# Substitutions in a nanobody directed at an Rhs protein

The target is the type IV secretion protein Rhs from Rikenellaceae, possibly a single domain of it.

Target sequence: MKTKIFIIIILSLCGLSLPAQDKPSKSNLTVKEWNIDAGSNQKVLDHLTIYNESGKKIEEAEYDRKGQKWRKKFEYSPDGKLQRVLTYDSSNRLDNIRKFEFNELGRKKTEYVYDSKGKLKRCKVYEYSYAASGD

Starting nanobody, numbered sequentially rather than by an antibody scheme: QVQLQESGGGLVQAGGSLRLSCAASGSISSFQLVGWYRQAPGKQRELVAHSTMGGSTNYADSVKGRFTISRDNAKNTVYLQMNSLKPEDTAVYYCNAELALRGQPAVEYWGQGTQVTVSS

Predicted structure:
């Protein structure tokens, strides 16, 4: 007994009208997070995040009542992988540099942490395992 | 207390150039984030350009390649170089900064604005 499959092609009026195109939500985005004191209504910066044209984070900073807590800069390889993170302290002095290596699947393999003088302080190695798939 | 004072606005022909300046008064140790916003009549205020203490810059798509933000920390002054001006760049331009003295929170300051008018 052969079952006929009816393919209903719904021809919407998909004309050549200009589509409503969305930019990547993070392209050239700046995010400022403010704390507003309920008593005084004082507005102070808490967190700053900067994204580049590709929508990737390139700078981030956190603040408290004493000013900057830390600042980070993010650098990427031409293929879009995170290559380095530079961390600056509350006086905006370089504190450490993290460098990343990736495995052939594009996942982090190794993270190297250097101090401000370029001395390697530690590394983190990522190990990935999967549960065996069912039958 | 810090005050921001813009200058350099005015009337210019399409295709021309202007340089806006924003001078900070009072004692400041650093600009955490500085930028330029603009507001045309009947429009919402929009970001034109930001510059961070870390050296990152962002530009609105409509001005990228034509406008350049820069700073002179010795003079406590921020600049917006505006090239290839178009009538749609007509707006009041506002300087904005988040400034922190050492040991104090980062607080926002606004200038009073400077008019830029681009005639066709």
């Amino acid at each position: 007994m052969k079952t006929k499959i009816f393919i209903i092609i719904i021809l919407s009026l998909c004309g050549l009208s200009l589509p409503a195109q969305d930019k990547p939500s993070k392209s050239n985005l700046t995010v400022k997070e403010w704390n507003i004191d309920a008593g005084s209504n004082q507005k102070v910066l808490d967190h700053l995040t900067i994204y580049n044209e590709s929508g990737k984070k390139i700078e981030e900073a956190e603040y408290d009542r004493k000013g900057q807590k830390w600042r980070k800069k993010f650098e990427y390889s031409p293929d879009g992988k995170l290559q380095r993170v530079l961390t600056y302290d509350s006086s905006n002095r370089l504190d450490n540099i993290r460098k990343f290596e990736f495995n052939e699947l594009g996942r982090k393999k190794t993270e190297y942490v250097y101090d401000s003088k370029g001395k390697l302080k530690r590394c983190k190695v990522y190990e990935y395992s999967y549960a065996a798939s069912g039958d | 207390q810090v005050q921001l004072q813009e200058s350099g606005g005015g009337l210019v022909q399409a295709g021309g150039s202007l340089r806006l300046s924003c001078a900070a008064s009072g004692s400041i140790s650093s600009f955490q984030l500085v930028g330029w916003y603009r507001q045309a009549p009947g429009k919402q205020r929009e970001l034109v350009a930001h510059s961070t203490m870390g050296g990152s810059t962002n530009y609105a798509d409509s001005v990228k390649g034509r406008f350049t933000i820069s700073r002179d920390n010795a003079k406590n002054t921020v600049y917006l170089q505006m090239n290839s001006l178009k009538p749609e760049d007509t707006a009041v331009y506002y300087c904005n900064a988040e400034l922190a003295l050492r040991g104090q929170p980062a607080v926002e300051y606004w200038g009073q604005g400077t008019q830029v008018t681009v005639s066709s």

All structures here are computed, and whether binding rises or falls is a prediction that no experiment has checked.

## The CDR2 and CDR3 loops

The first mutant, Y59L/G103W, is built on the starting nanobody, which serves as the template, the best design so far. Tyr59 in CDR2 has no lasting contact with the target, and Gly103 in CDR3 only grazes target Arg65 and Lys66. The pair is predicted to impair binding and is set aside. The mutant cannot be placed reliably on the target, so its contacts are unknown. Tryptophan may restrict a loop that needs glycine's flexibility, or Tyr59 may support the nanobody's own fold.

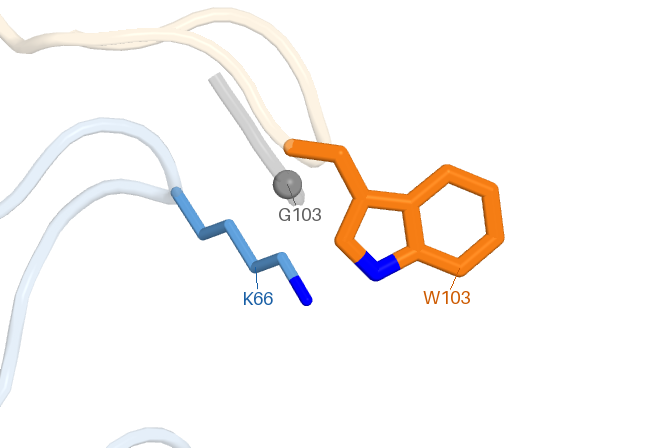
G103W near target Lys66, with the old side chain in gray, the new one in orange and target residues in blue. Throughout, dashed lines are the polar contacts of just the one model drawn; the description keeps to bonds found in a majority of the models.

G55S/Y59L combines the same leucine with a change at CDR2 Gly55, which lightly brushes target Glu59. This mutant is predicted to impair binding severely, and its orientation is uncertain. Glycine can adopt backbone angles that are costly even for serine, so the CDR2 turn may be strained, although either substitution could contribute.

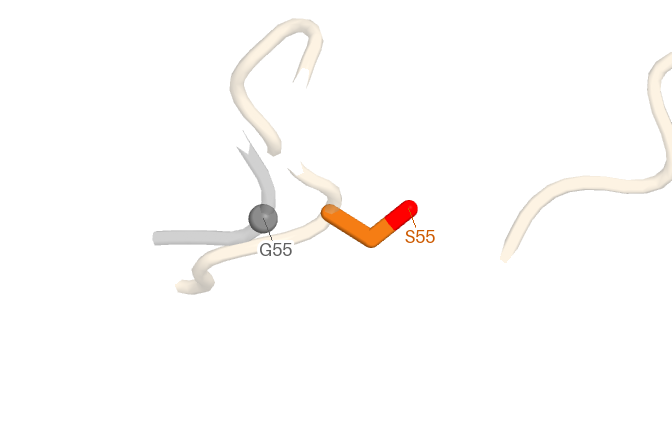
G55S laid onto the template's pose, with no target residue near enough to draw.

A106R/E108A alters the far end of CDR3. Ala106 lies against target Leu45 and shares a backbone hydrogen bond with it, while Glu108 rests on target Trp34 and forms a salt bridge with Lys43. Together the substitutions are predicted to impair binding greatly. No dependable model of the complex emerges, but alanine cannot keep the salt bridge, and arginine brings bulk and positive charge toward an already basic surface. Their effects cannot be separated.

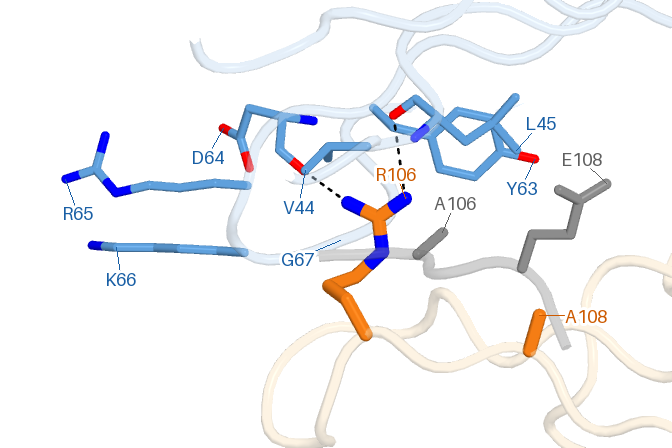
A106R/E108A with target Val44, Leu45 and the stretch from Tyr63 to Gly67.

In CDR2, the backbone of Gly54 hydrogen-bonds to target Glu59 and Lys73, and Ser56 both touches and hydrogen-bonds to that glutamate. G54Y/S56R replaces these small residues with large ones. It is predicted to impair binding sharply and leaves the binding geometry unresolved. Arginine might seem a natural partner for glutamate, but a loop that approaches this closely probably has little room for the added bulk.

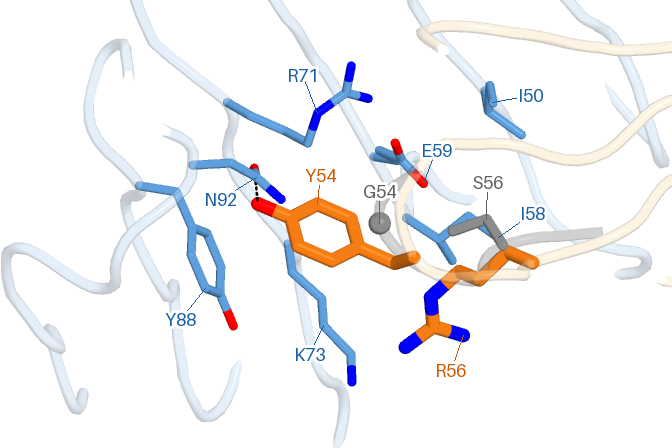
G54Y/S56R among target Ile50, Ile58, Glu59, Arg71, Lys73, Tyr88 and Asn92.

G54P changes only the glycine whose backbone binds target Glu59 and Lys73. This one substitution is predicted to impair binding severely, with no trustworthy placement of the nanobody. Proline lacks an amide hydrogen and locks the backbone into a narrow range of angles. Both mutants at position 54 are consistent with a need for a small, adaptable residue.

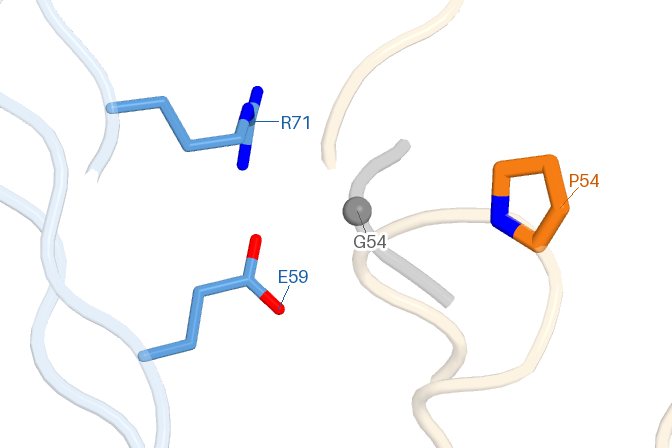
G54P laid onto the template's pose, beside target Glu59 and Arg71.

Next door, G55Q puts a long polar side chain on the glycine that just reaches target Glu59. Glutamine is predicted to impair binding, and the model settles on no clear arrangement. So marginal a contact hardly explains the result. As with the serine mutant, the cost may lie in the shape of the turn that presents Gly54 and Ser56.

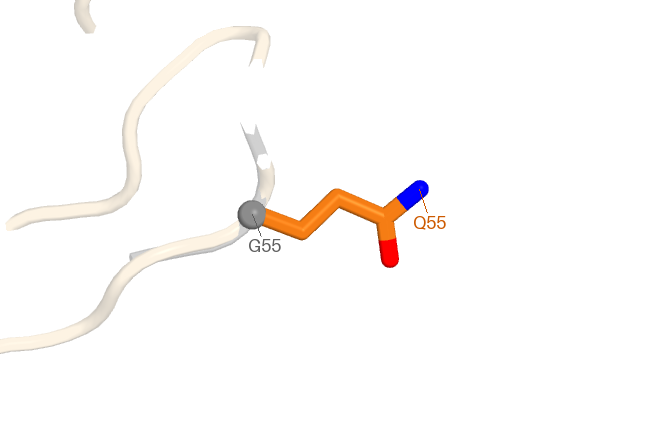
G55Q, with no target residue close enough to be shown.

P105I/E108Y returns to CDR3, where Pro105 sits against target Val44 and Arg65, and Glu108 meets target Trp34 and Lys43. The combination is predicted to impair binding heavily. Neither new side chain can be located with confidence. Isoleucine gives up the rigidity of proline, which may position the neighboring backbone hydrogen bonds. Tyrosine, like alanine before it, removes the negative charge facing the target's lysine.

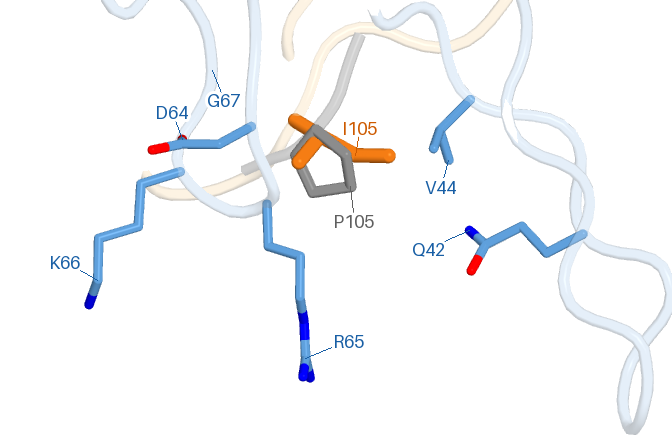
P105I laid onto the template's pose, with target Gln42, Val44 and Asp64 through Gly67.

Q104F replaces a CDR3 glutamine whose main chain hydrogen-bonds to that of target Gly67. Phenylalanine is predicted to impair binding and yields no convincing complex. Any residue with a similar backbone could in principle keep this bond, so the old contact does not account for the loss. A hydrophobic ring may simply be ill suited to the target's charged Arg65 and Lys66 nearby.

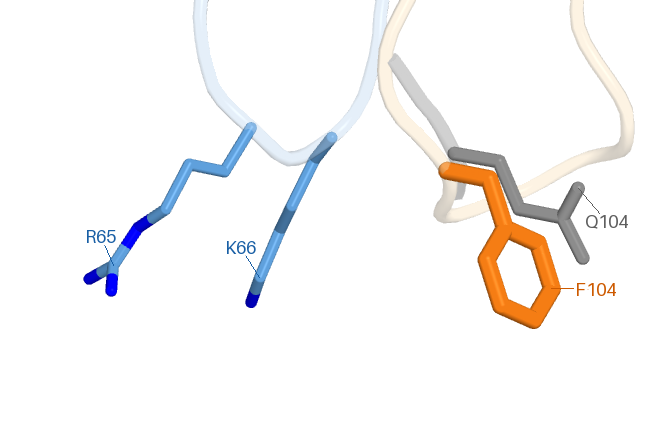
Q104F beside target Arg65 and Lys66.

## Contacts with the target's strands and their flanking loops

H50S shortens CDR2 His50, which lies against target Thr30 and hydrogen-bonds to it. The smaller residue is predicted to impair binding greatly, and the nanobody's position becomes uncertain. Serine can also form hydrogen bonds, but it probably cannot span the same distance or fill the space left by the ring. Keeping polarity without keeping reach appears insufficient.

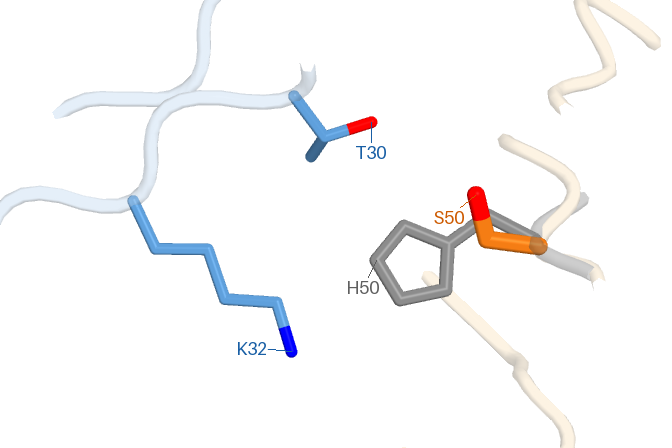
H50S laid onto the template's pose, near target Thr30 and Lys32.

T52P/N58R changes two polar residues of CDR2. Thr52 contacts target Ile50 and Glu59, hydrogen-bonding to the latter. Asn58 leans on target Asn28 and hydrogen-bonds to target Thr30 and the backbone of Tyr51. A large predicted impairment of binding follows, without a reliable structure to inspect. Proline removes the threonine hydroxyl and may distort the strand, while arginine may be too long to replace asparagine. Either could be responsible.

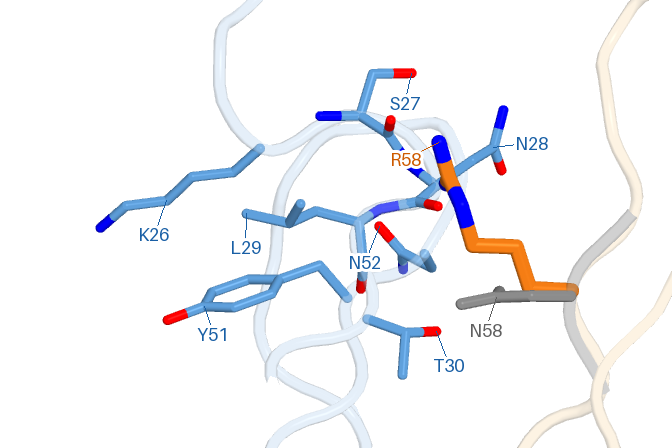
N58R laid onto the template's pose, with target Lys26 through Thr30, Tyr51 and Asn52.

Y59Q/G103K tries polar residues at Tyr59, which has no persistent target partner, and Gly103, which skims target Arg65 and Lys66. These too are predicted to impair binding, and their contacts remain undetermined. Lysine could be repelled by its basic neighbors, but uncharged tryptophan also appeared in a weaker mutant. Loss of the glycine, the tyrosine or both is therefore the simpler explanation.

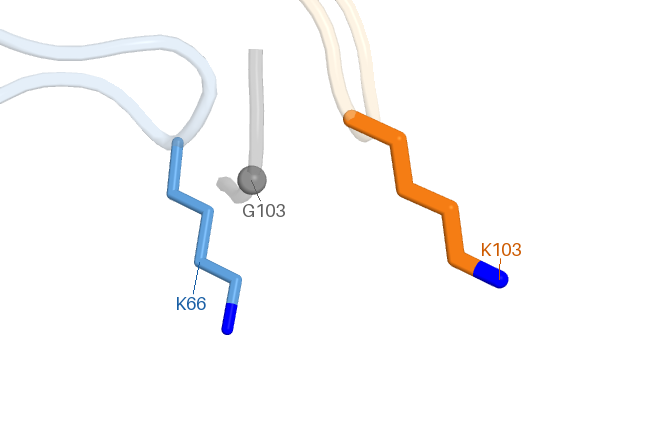
G103K near target Lys66.

S56L alters only the CDR2 serine that touches and hydrogen-bonds to target Glu59. Leucine is predicted to impair binding severely, giving no credible docked arrangement. It has no hydroxyl and would put a larger, nonpolar group beside a carboxylate. Together with the arginine mutant, this suggests that position 56 needs a short hydrogen-bond donor.

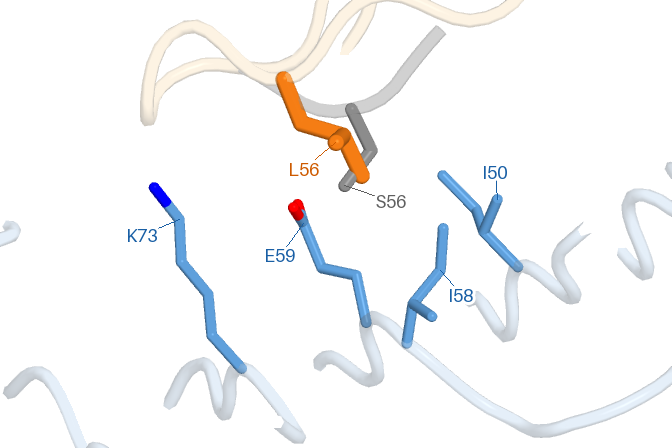
S56L among target Ile50, Ile58, Glu59 and Lys73.

CDR3 Glu98 forms a salt bridge with target Lys32 and lies against target Trp34 and Leu45. E98R reverses its charge and is predicted to impair binding drastically. Although the resulting complex is poorly defined, the likely chemistry is simple: an attraction to the lysine becomes a repulsion, and the longer side chain must also fit between the hydrophobic neighbors.

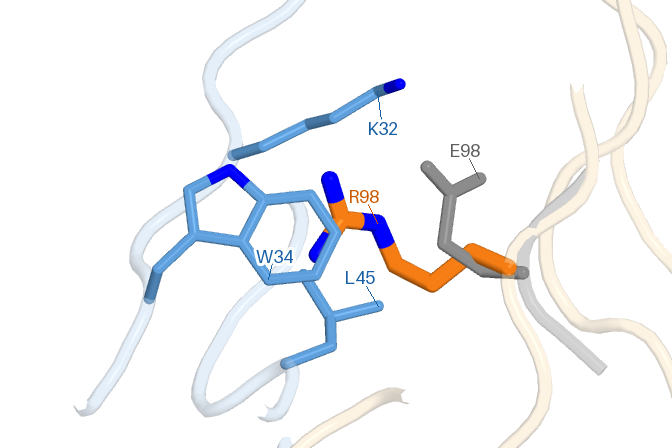
E98R laid onto the template's pose, with target Lys32, Trp34 and Leu45.

G55I/E98K replaces the same partner of target Lys32, along with the CDR2 glycine at the fringe of target Glu59. Again the mutant is predicted to impair binding greatly, and it cannot be positioned with any assurance. Lysine repeats the charge reversal, while branched isoleucine may strain the turn. Each position has already proved sensitive alone, so both may contribute.

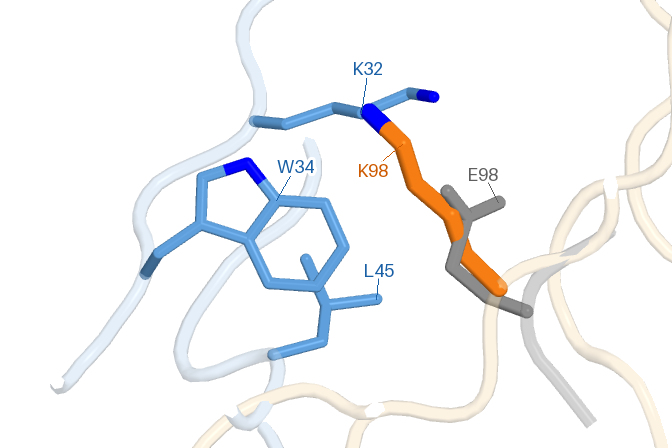
E98K laid onto the template's pose, facing target Lys32, Trp34 and Leu45.

## CDR1 and the neighboring loops

L33V trims a CDR1 leucine that rests against target Lys32 and Leu48. Valine is predicted to improve binding, and this mutant becomes the template. Val33 keeps both partners. Elsewhere, framework Tyr37 loses its hydrogen bond to target Lys32, and binder Thr52 and Ser56 no longer press against target Glu59. These changes do not explain the gain; perhaps the shorter side chain lets the two surfaces settle together more comfortably.

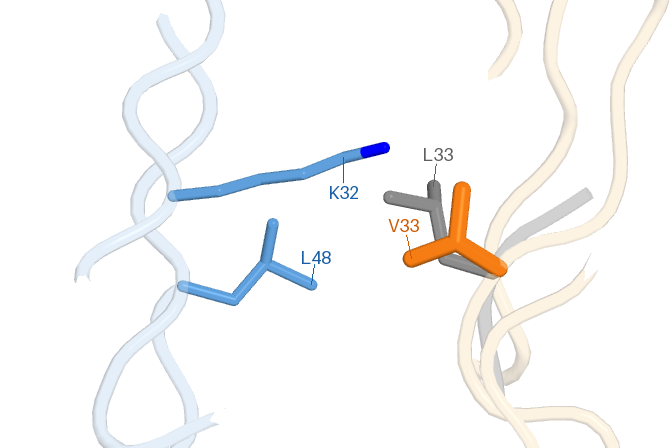
L33V with target Lys32 and Leu48.

S56L is now made on the Val33 template, where Ser56 retains only its hydrogen bond to target Glu59. Here too, leucine is predicted to impair binding severely, and no well-defined complex results. The same outcome in both backgrounds suggests that the hydroxyl and small size of serine matter more than its former packing against the glutamate. Serine stays.

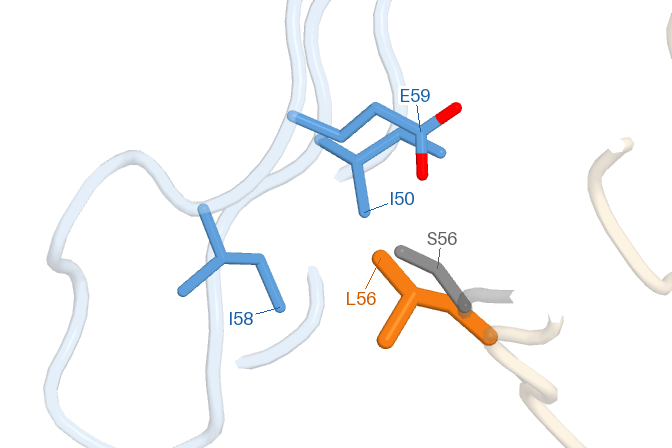
S56L with target Ile50, Ile58 and Glu59.

F31I/A100V is also built on the Val33 template. Phe31 in CDR1 makes no sustained target contact, and Ala100 in CDR3 only just meets target Gly67. The pair is predicted to improve binding and is carried forward. Ile31 remains out of steady contact, whereas Val100 now sits against target Gly67, and binder Val107 gains contact with target Gln42. The larger valine may fill a small gap and seat CDR3 better, but an indirect effect of Ile31 cannot be excluded.

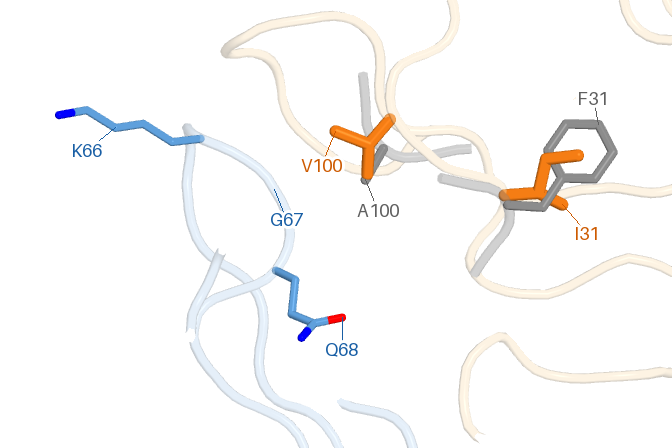
F31I/A100V with target Lys66, Gly67 and Gln68.

## The resulting design

The best design is F31I/L33V/A100V. It is predicted to bind much better than the starting nanobody, and its interface is modelled with moderate confidence.

Final sequence: QVQLQESGGGLVQAGGSLRLSCAASGSISSIQVVGWYRQAPGKQRELVAHSTMGGSTNYADSVKGRFTISRDNAKNTVYLQMNSLKPEDTAVYYCNAELVLRGQPAVEYWGQGTQVTVSS

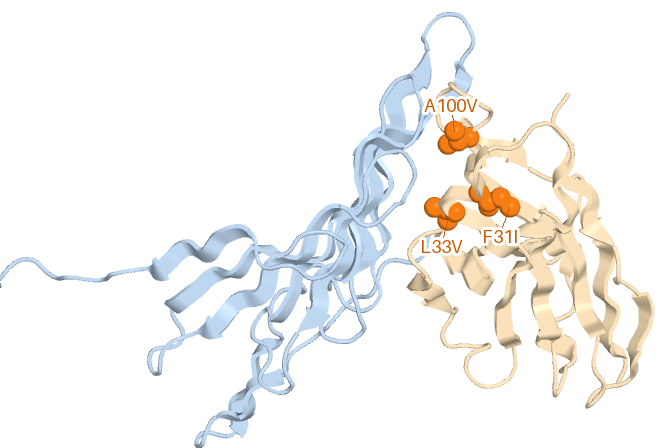
The whole final complex, with the target in pale blue, the nanobody in pale orange and the substituted side chains as orange spheres.

## What the target wants from a binder

In CDR2, the predictions favor compact residues around target Glu59: hydroxyl groups at binder positions 52 and 56, glycine at 54 for backbone bonds to target Glu59 and Lys73, and glycine at 55, probably to shape the turn. They favor the reach of His50 toward target Thr30, with Asn58 retained beside target Asn28.

In CDR3, they favor acidic residues at 98 and 108, opposite target Lys32 and Lys43 and flanking target Trp34. The evidence is firmer for Glu98, since Glu108 is changed only in pairs. Gln104, Pro105 and Ala106 are best kept as a segment that bonds to the backbone of target Gly67 and Leu45.

The predicted gains come from modest hydrophobic adjustments: Val33 against target Leu48, and Val100 against target Gly67, introduced together with Ile31. Gln32 and Met53, which meet target Tyr63 and Arg71, and Asn92, respectively, are untested. The predictions argue against positive charge at 98, proline or bulk in the CDR2 turn, and assuming that a residue with little target contact is free to change.